# Nanobody design review: a bacterial SCP2 domain-containing protein

The target is an SCP2 domain-containing protein from bacteria.

Target sequence: MSLQILTDRITSILGTDSGLDATIKFKTDEGYVFIDSKVVPHTISNLDEDAECTFDVSVKNALKLLEGDLNPMMALMTGKLKIEGDMGVAMTIAKRFGGK

Starting nanobody, numbered sequentially along the chain: QVQLQESGGGLVQAGGSLRLSCTTSGFTSPYYLDSWFRQAPGEEREFVGEISSNGGRTRYADSVKGRFTISRDNAKNTFYLQMNSLKTEDTAVYYCARLDLLLLLSGNEDYLDPWGQGTQVTVSS

Structure prediction before any mutation:
């Protein structure tokens, strides 16, 4: 089940204390990944909860983004990724993970 | 590309009010924040506040909370800084800027580029 693969991958990347201090949701074609990084250890679930920042993206494209096989700027420009909510949260994520 | 123009600065007595405007033009994606910054002589540029593209979220520097309000009118492609209860330490050149997520993701660390000439606000005692 690719949603579980995505969930596990996000869990691995963020660890128990990422310092993001935000609520984040991936809204995908197979379900949701909700992250509360305001608590330590971070909670991660597949429930559809309200988040400060939501990434609307297929599981396939989310995995490509995380693996470096899809450029996030191009994903936004072509509509493969949509971002809703707090752009300040989105900017923080981009600064931390987007450029390496 | 987007262009931004500040206006509305001037001389005002402490305790007074001013409203600055920033008119935007040109094409942009929906992935941005609009911001106000200020720079006093001999100081580094300081964040004042920001507003989301739809106007639903604002955030302010602690030094201006409760005195300054940012709003926008998307029909006029304009966002505003309402400054109340002005203090002499608010004296600065004020700049508007657009923080562009696509520019940030392109690897350009200057995604907050320097912005026109700004508009001077001078608060006298």
């Amino acid at each position: 089940m690719s949603l579980q693969i995505l969930t596990d991958r996000i869990t691995s990347i963020l660890g128990t204390d990422s310092g993001l201090d935000a609520t984040i949701k991936f809204k995908t074609d197979e379900g949701y990944v909700f992250i509360d990084s305001k608590v330590v250890p971070h909670t991660i679930s597949n429930l559809d909860e309200d988040a400060e920042c939501t990434f609307d993206v297929s599981v396939k494209n989310a995995l490509k983004l995380l693996e470096g096989d899809l450029n996030p700027m191009m994903a936004l420009m072509t509509g493969k990724l949509k971002i809703e909510g707090d752009m300040g949260v989105a900017m923080t994520i981009a600064k931390r993970f987007g450029g390496k | 590309q987007v262009q931004l123009q500040e206006s509305g600065g001037g001389l005002v007595q402490a305790g007074g009010s001013l409203r600055l405007s920033c008119t935007t033009s040109g094409f942009t994606s929906p992935y941005y924040l609009d911001s106000w910054f200020r720079q006093a002589p001999g100081e580094e540029r300081e964040f004042v506040g920001e507003i989301s593209s739809n106007g639903g979220r604002t955030r302010y520097a602690d030094s201006v909370k409760g005195r300054f309000t940012i709003s926008r009118d998307n029909a006029k492609n304009t966002f505003y800084l309402q400054m109340n209860s002005l203090k002499t330490e608010d004296t600065a050149v004020y700049y508007c800027a657009r923080l562009d997520l696509l520019l940030l993701l392109s690897g350009n660390e200057d995604y907050l580029d320097p912005w026109g000439q700004g508009t001077q606000v001078t608060v006298s005692s």

All structures and binding effects described here come from computation, and none has been measured.

## CDR1 and CDR3 at the hydrophobic patch

The first candidate is Y31L+D100W. Binder Y31 rests against target L76, I83 and M87, while binder D100 only grazes target M91. The pair is expected to reduce affinity sharply. No reliable pose emerges, so the cause is uncertain, though leucine may cover this nonpolar patch less well than an aromatic ring.

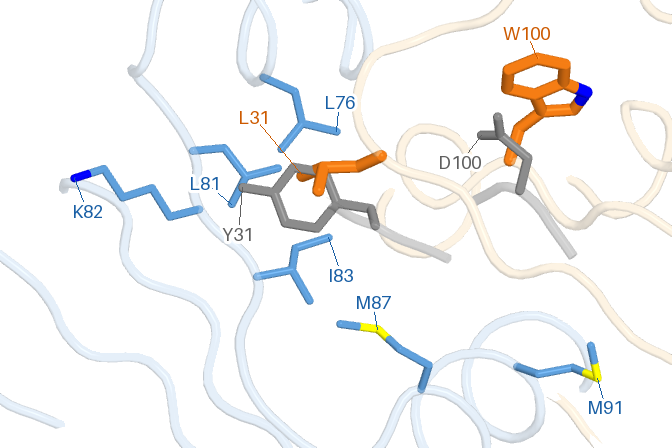
Y31L+D100W near target L76, I83, M87 and M91, with old side chains gray, new ones orange and target residues blue. Each close-up shows one of several predicted models, with close polar atoms joined by dashes; the text counts only contacts that most of the models share.

Y31N+L33Q+R57S replaces the same tyrosine along with binder L33, which touches target M87, and binder R57, which forms a salt bridge with target D86. The combination is computed to be unfavorable. Its placement is unreliable, but giving up nonpolar surface and a charge pair could both contribute.

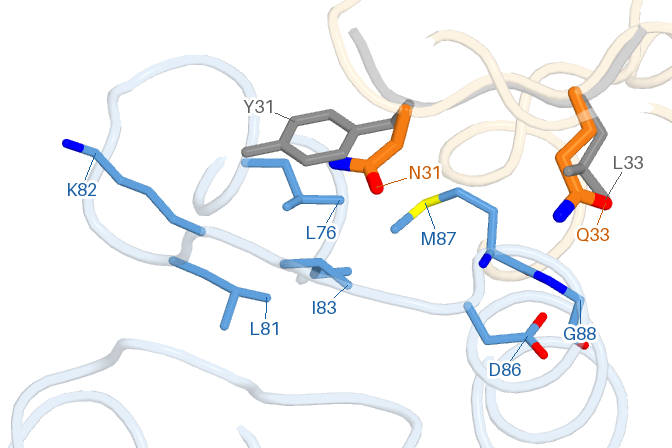
Y31N+L33Q laid onto the parent pose, near target L76, I83, D86 and M87.

In L99P+L102Y+Y111I, binder L99 starts against target M91, binder L102 lies across target M73, L76 and M77, and binder Y111 has no steady partner. This candidate is inferior by the score and cannot be placed with confidence. Proline may distort CDR3, or tyrosine may fit the leucine's site poorly.

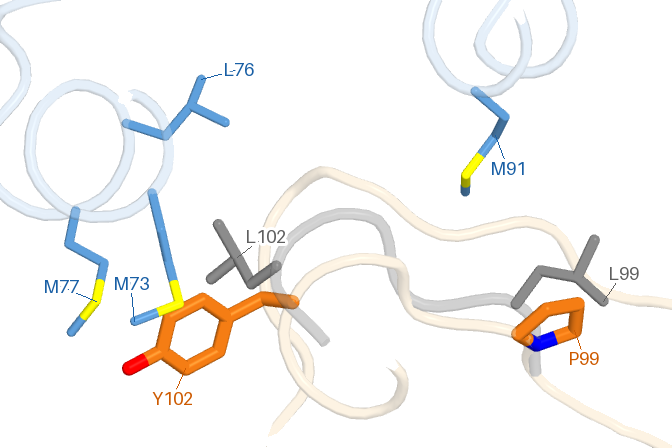
L99P+L102Y laid onto the parent pose, with target M73, L76, M77 and M91.

Y31K+Y32F+L99V revisits binder Y31, on target L76, I83 and M87, and binder L99, on target M91. Binder Y32 only brushes those two methionines. The set is predicted to be deleterious, leaving the starting design as the parent sequence. There is no dependable pose, but a charged lysine on a nonpolar patch is one plausible cost.

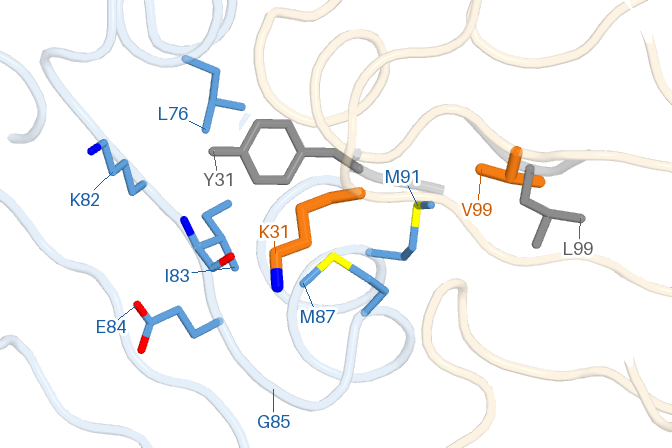
Y31K+L99V laid onto the parent pose, near target L76, I83, M87 and M91.

## Around target G85, M91 and K95

G55N+L101V+L104A spans two loops. Binder G55 makes no stable contact, binder L101 touches target L76 and M91, and binder L104 touches target M91 and K95. The candidate is expected to enhance affinity and becomes the parent sequence.

The pose shifts: binder N55 meets target G85, binder V101 sits against target M87, A90 and M91, and binder A104 keeps target M91. Binder Y31 gains a hydrogen bond to the target I83 backbone, and binder P30 and L33 reach target L76 and G88, respectively, while CDR3 gives up some packing on target M73 and M77. Smaller side chains may let the nanobody settle differently around target M91, although this candidate cannot apportion the credit.

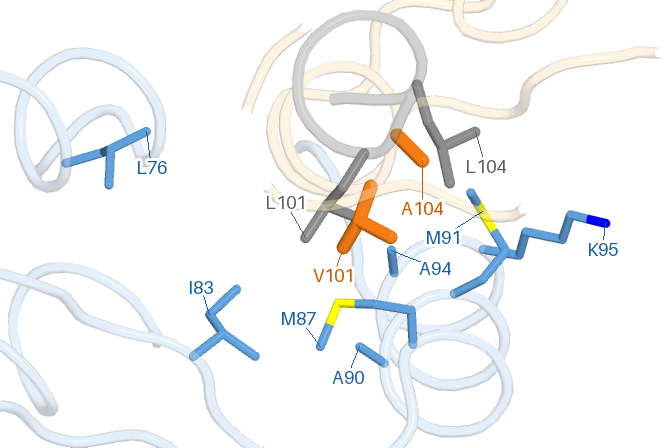
L101V+L104A beside target L76, M87, A90, M91 and K95.

N55Q lengthens the binder side chain lying on target G85 by one methylene. The edit is computed to be unfavorable, and the pose becomes uncertain. Since the amide is retained, the site appears sensitive to side-chain length.

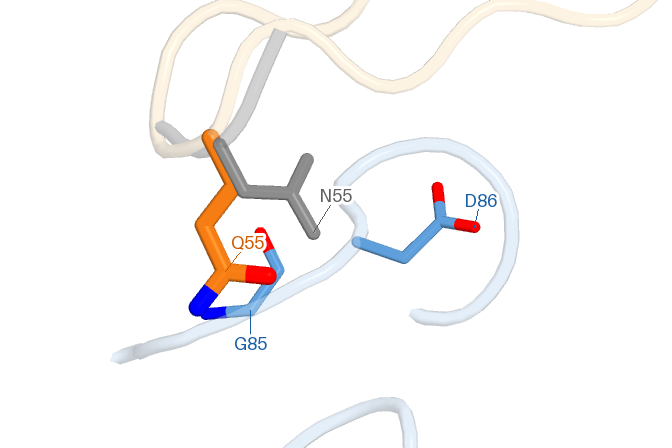
N55Q laid onto the parent pose, beside target G85 and D86.

L99E+E109P changes binder L99, which lies against target M91, and binder E109, which has no persistent contact. The pair is superior by the score, and both edits enter the parent sequence. Binder E99 keeps the methionine contact and adds a salt bridge with target K95, while binder Y111 leaves target M91. Glutamate plausibly suits this boundary by offering methylenes to the methionine and a carboxylate to the lysine, though the proline may also contribute.

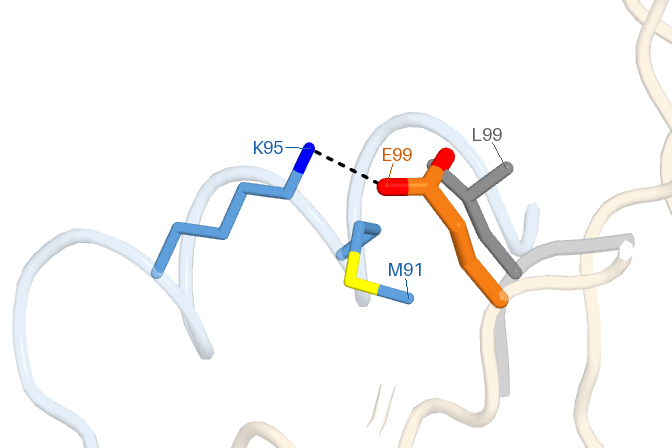
L99E with target M91 and K95.

R57L+V101T+S106G alters the binder arginine paired with target D86, the valine on target M87, A90 and M91, and a serine that skims target N71, P72, M73 and G99. It is predicted to be strongly deleterious. No trustworthy pose is available; a lost charge pair, a hydroxyl in a nonpolar site and a looser loop are all possible causes.

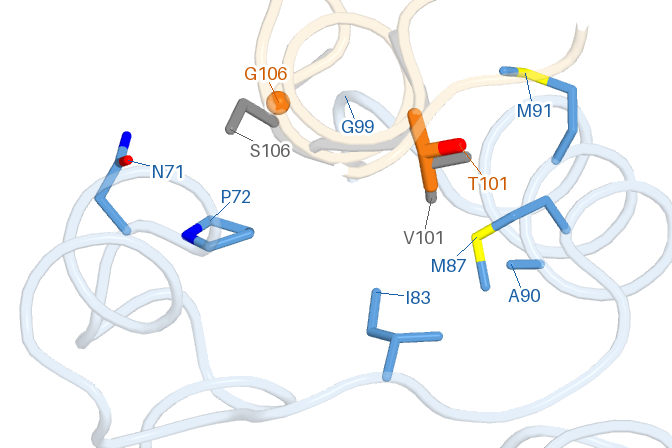
V101T+S106G near target N71, P72, M87, A90 and M91.

D113A removes a charge from a binder CDR3 residue with no steady target contact. The edit is expected to enhance affinity greatly and joins the parent sequence. Binder A113 has no steady contact either. Elsewhere, binder R59 forms a salt bridge with target D86, and binder E50 comes close to that like-charged aspartate; binder R57 stops packing on it, and binder L33 leaves target M87. These changes do not readily explain so large a gain, which may arise indirectly through loop conformation or overall charge.

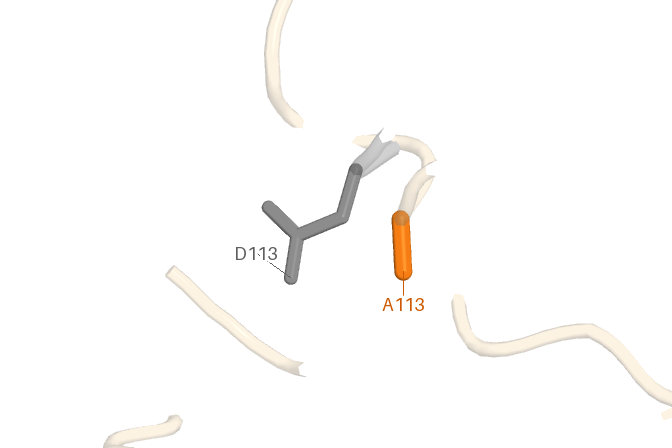
D113A, with no target residue near enough to draw.

## CDR3 along the target helices

L105T+Y111F edits binder L105, which touches target P72 and A94 and shares a backbone hydrogen bond with target G99, and binder Y111, now against target K95. The result is far inferior by the score. Binder T105 keeps the alanine contact and the hydrogen bond but loses target P72, while binder F111 stays on the lysine. Among other shifts, binder P30 leaves target L76 and binder A104 leaves target A94. Threonine may be too short or polar here, though the missing tyrosine hydroxyl could also matter.

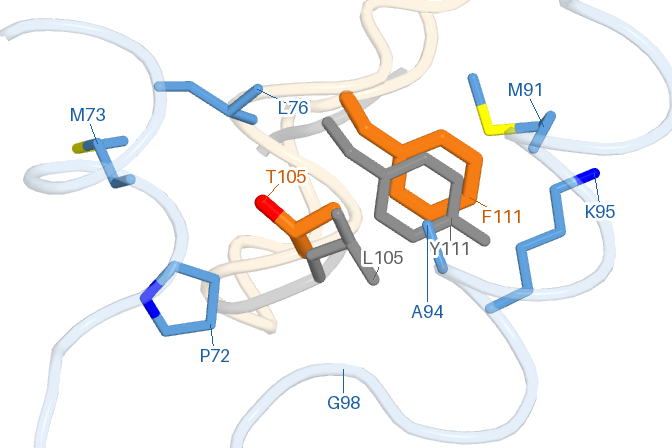
L105T+Y111F near target P72, A94 and K95.

L103F+G107Q enlarges binder L103, which lacks a regular partner, and binder G107, which grazes target G98 and G99. Together the edits are expected to reduce affinity. Binder F103 reaches target M73, and binder Q107 lies against both glycines, hydrogen bonding to the target G98 backbone. However, binder A104 loses target A94 and binder R59 loses its salt bridge. The added contacts may come at a cost to the loop's fit.

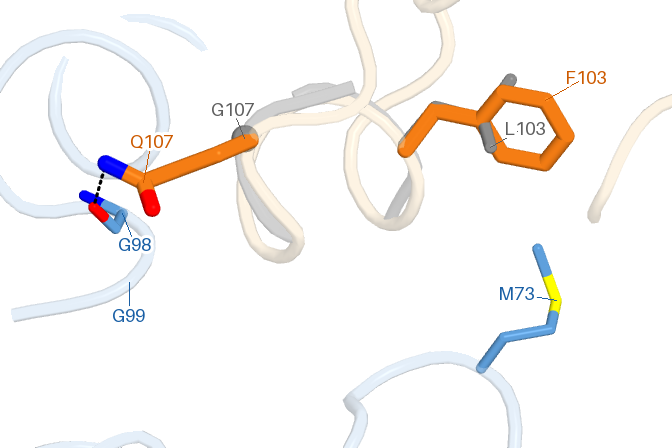
L103F+G107Q with target M73, G98 and G99.

E99D+V101L shortens the binder glutamate on target M91 and K95 and restores leucine in place of the valine on target M87, A90 and M91. This is computed to be highly unfavorable. Binder D99 retains both interactions, but binder L101 returns to target L76 and M91. Binder Y31 loses its hydrogen bond, and binder P30 and A104 lose packing. The partial return to the starting contacts suggests that leucine obstructs the shifted pose, although its effect is not isolated.

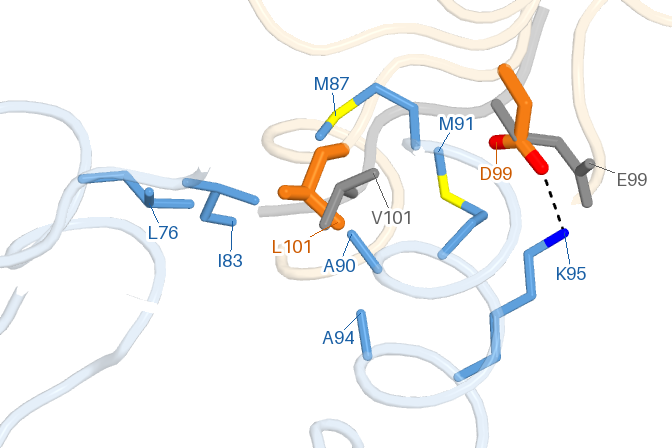
E99D+V101L among target L76, M87, A90, M91 and K95.

N55G+E99L+A104L restores three starting residues. In the parent sequence, binder N55 touches target G85, binder E99 engages target M91 and K95, and binder A104 meets target M91 and A94. The reversion is predicted to be strongly deleterious and yields no reliable pose. Binder V101 and A113 apparently cannot sustain the arrangement when these three revert together.

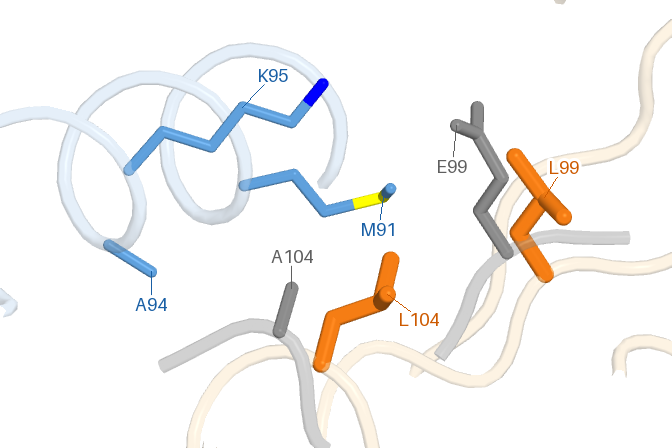
E99L+A104L beside target M91, A94 and K95.

## CDR2 and the surface around target M73

S53W+L102M changes binder S53, which brushes target M87, and binder L102, which covers target P72, M73 and L76. The candidate is inferior by the score. Binder W53 finds no steady partner, and binder M102 trades target P72 for M77. Binder Y31 loses target M87 and its hydrogen bond, and binder P30 loses target L76, suggesting that one or both edits disturb the seating of CDR1.

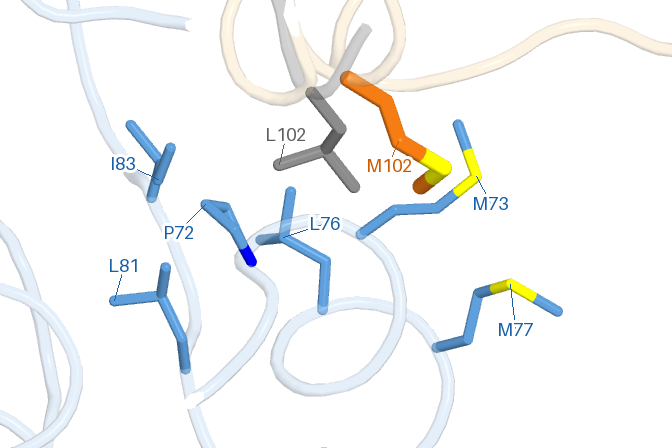
L102M near target P72, M73, L76 and M77.

L33S+N55Q+S106F touches all three loops: binder L33 lies on target G88 and M91, binder N55 on target G85, and binder S106 on target P72. It is expected to reduce affinity substantially, and its pose is uncertain. N55Q is already unfavorable alone in an earlier parent sequence; lost leucine packing or crowding by phenylalanine may add to the cost.

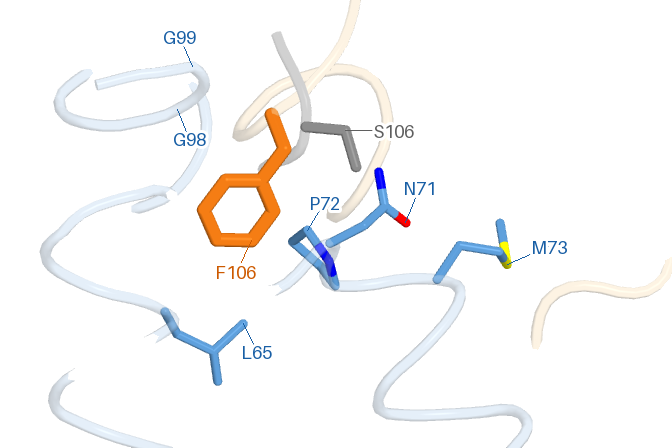
S106F laid onto the parent pose, near target N71, P72, M73 and G99.

S29T+N54P replaces binder S29, against target M73, and binder N54, which hydrogen bonds to the target I83 backbone and touches target E84 and M87. The pair is computed to be unfavorable. Binder T29 adds target L76, but binder P54 holds none of the asparagine's contacts. Binder S52 also loses its hydrogen bond to the target M87 backbone, while binder N55 gains one to target G85. Proline, which cannot donate a hydrogen bond, is the likelier cause.

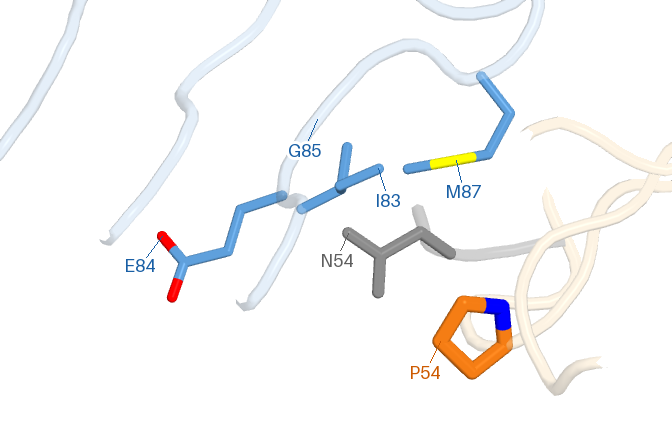
N54P beside target I83, E84, G85 and M87.

N55G alone removes the binder side chain resting on target G85. The edit is far inferior by the score. Glycine makes no stable contact, binder N54 loses its bond to target I83, and binder R59 loses its salt bridge, although binder R57 regains packing on target D86. Taken with N55Q, this suggests that asparagine has the length to hold CDR2 in place.

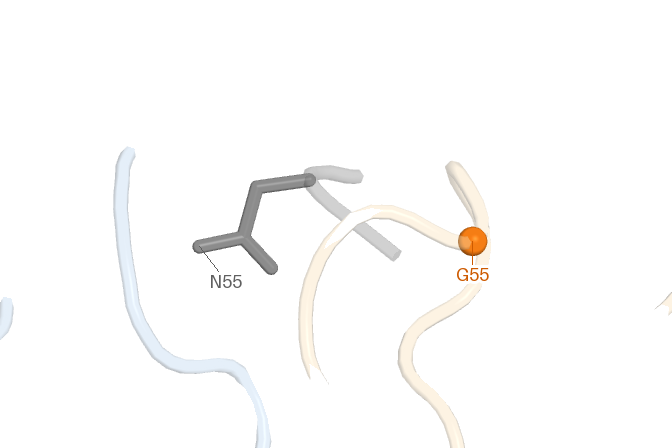
N55G with the old binder laid onto the new pose and no target residue near enough to draw.

## CDR3 beside target P72 and M91

L102N+S106W puts an amide where the binder leucine covers target P72, M73 and L76, and a large ring where the binder serine meets target P72. The pair is predicted to be severely deleterious. With no dependable pose, lost hydrophobic packing and crowding remain equally possible explanations.

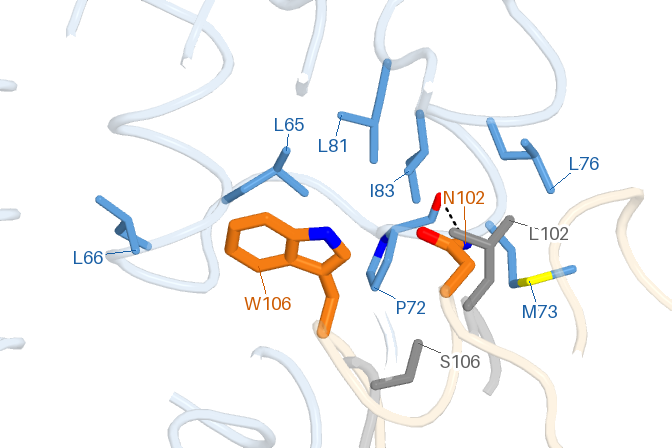
L102N+S106W near target P72, M73 and L76.

D100W alone replaces the binder aspartate that grazes target M91. It is predicted to be roughly neutral, and the parent sequence stays unchanged. Tryptophan likewise only skims the methionine, so its bulk seems to buy little. Binder R59 loses its salt bridge to target D86 without evident cost. The result also points toward Y31L as the liability in Y31L+D100W, although the backgrounds differ.

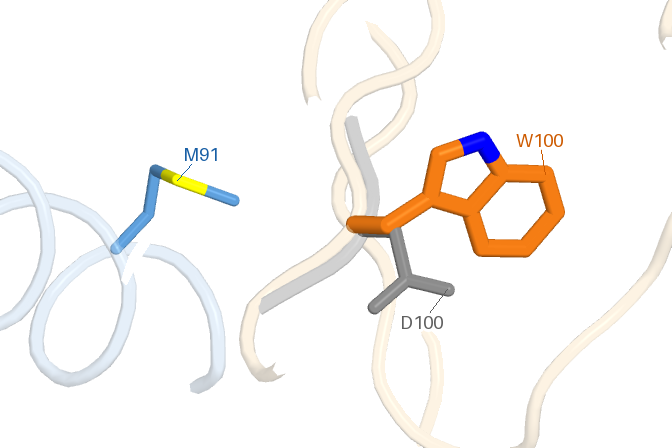
D100W beside target M91.

## The interface as a whole

The best design carries G55N+L99E+L101V+L104A+E109P+D113A. It is far superior to the starting nanobody by the score, and its interface is modelled with confidence.

Final sequence: QVQLQESGGGLVQAGGSLRLSCTTSGFTSPYYLDSWFRQAPGEEREFVGEISSNNGRTRYADSVKGRFTISRDNAKNTFYLQMNSLKTEDTAVYYCAREDVLLALSGNPDYLAPWGQGTQVTVSS

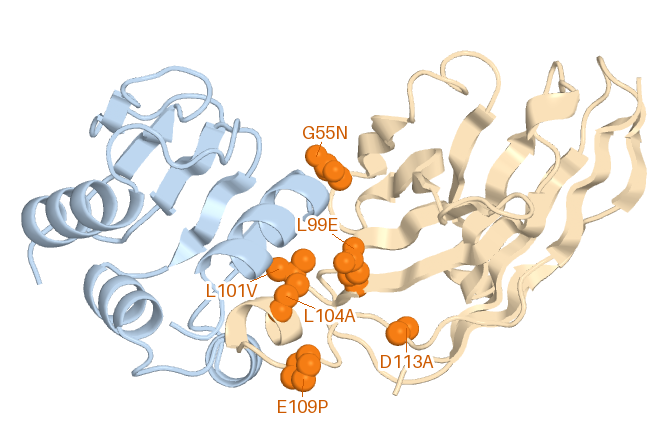
The final complex, with the target pale blue, the binder pale orange and side chains that differ from the start as orange spheres.

The predictions favor nonpolar coverage of target P72, M73, L76, M87, M91 and A94, with careful control of size. That means tyrosine at binder 31, leucines at 33, 102 and 105, and compact valine and alanine at 101 and 104. Most of these preferences rest on combined edits.

Along target I83 to M87, they favor backbone hydrogen bonds from binder Y31, S52 and N54, supported by asparagine at binder 55, where both glycine and glutamine are unfavorable as single edits. Glutamate at binder 99 appears to suit target M91 and K95. Alanine is strongly preferred to aspartate at binder 113 despite making no steady contact, whereas the salt bridge from binder R59 looks dispensable.

The predictions argue against candidates that put polar residues at binder 33, 101, 102 or 105, leucine at 101 or 104, proline at 54 or 99, or large aromatics at 106. Extra contacts at the rim bring no assured gain, so the fit around target M91 and the hydrogen bonds to target I83 are the features to preserve.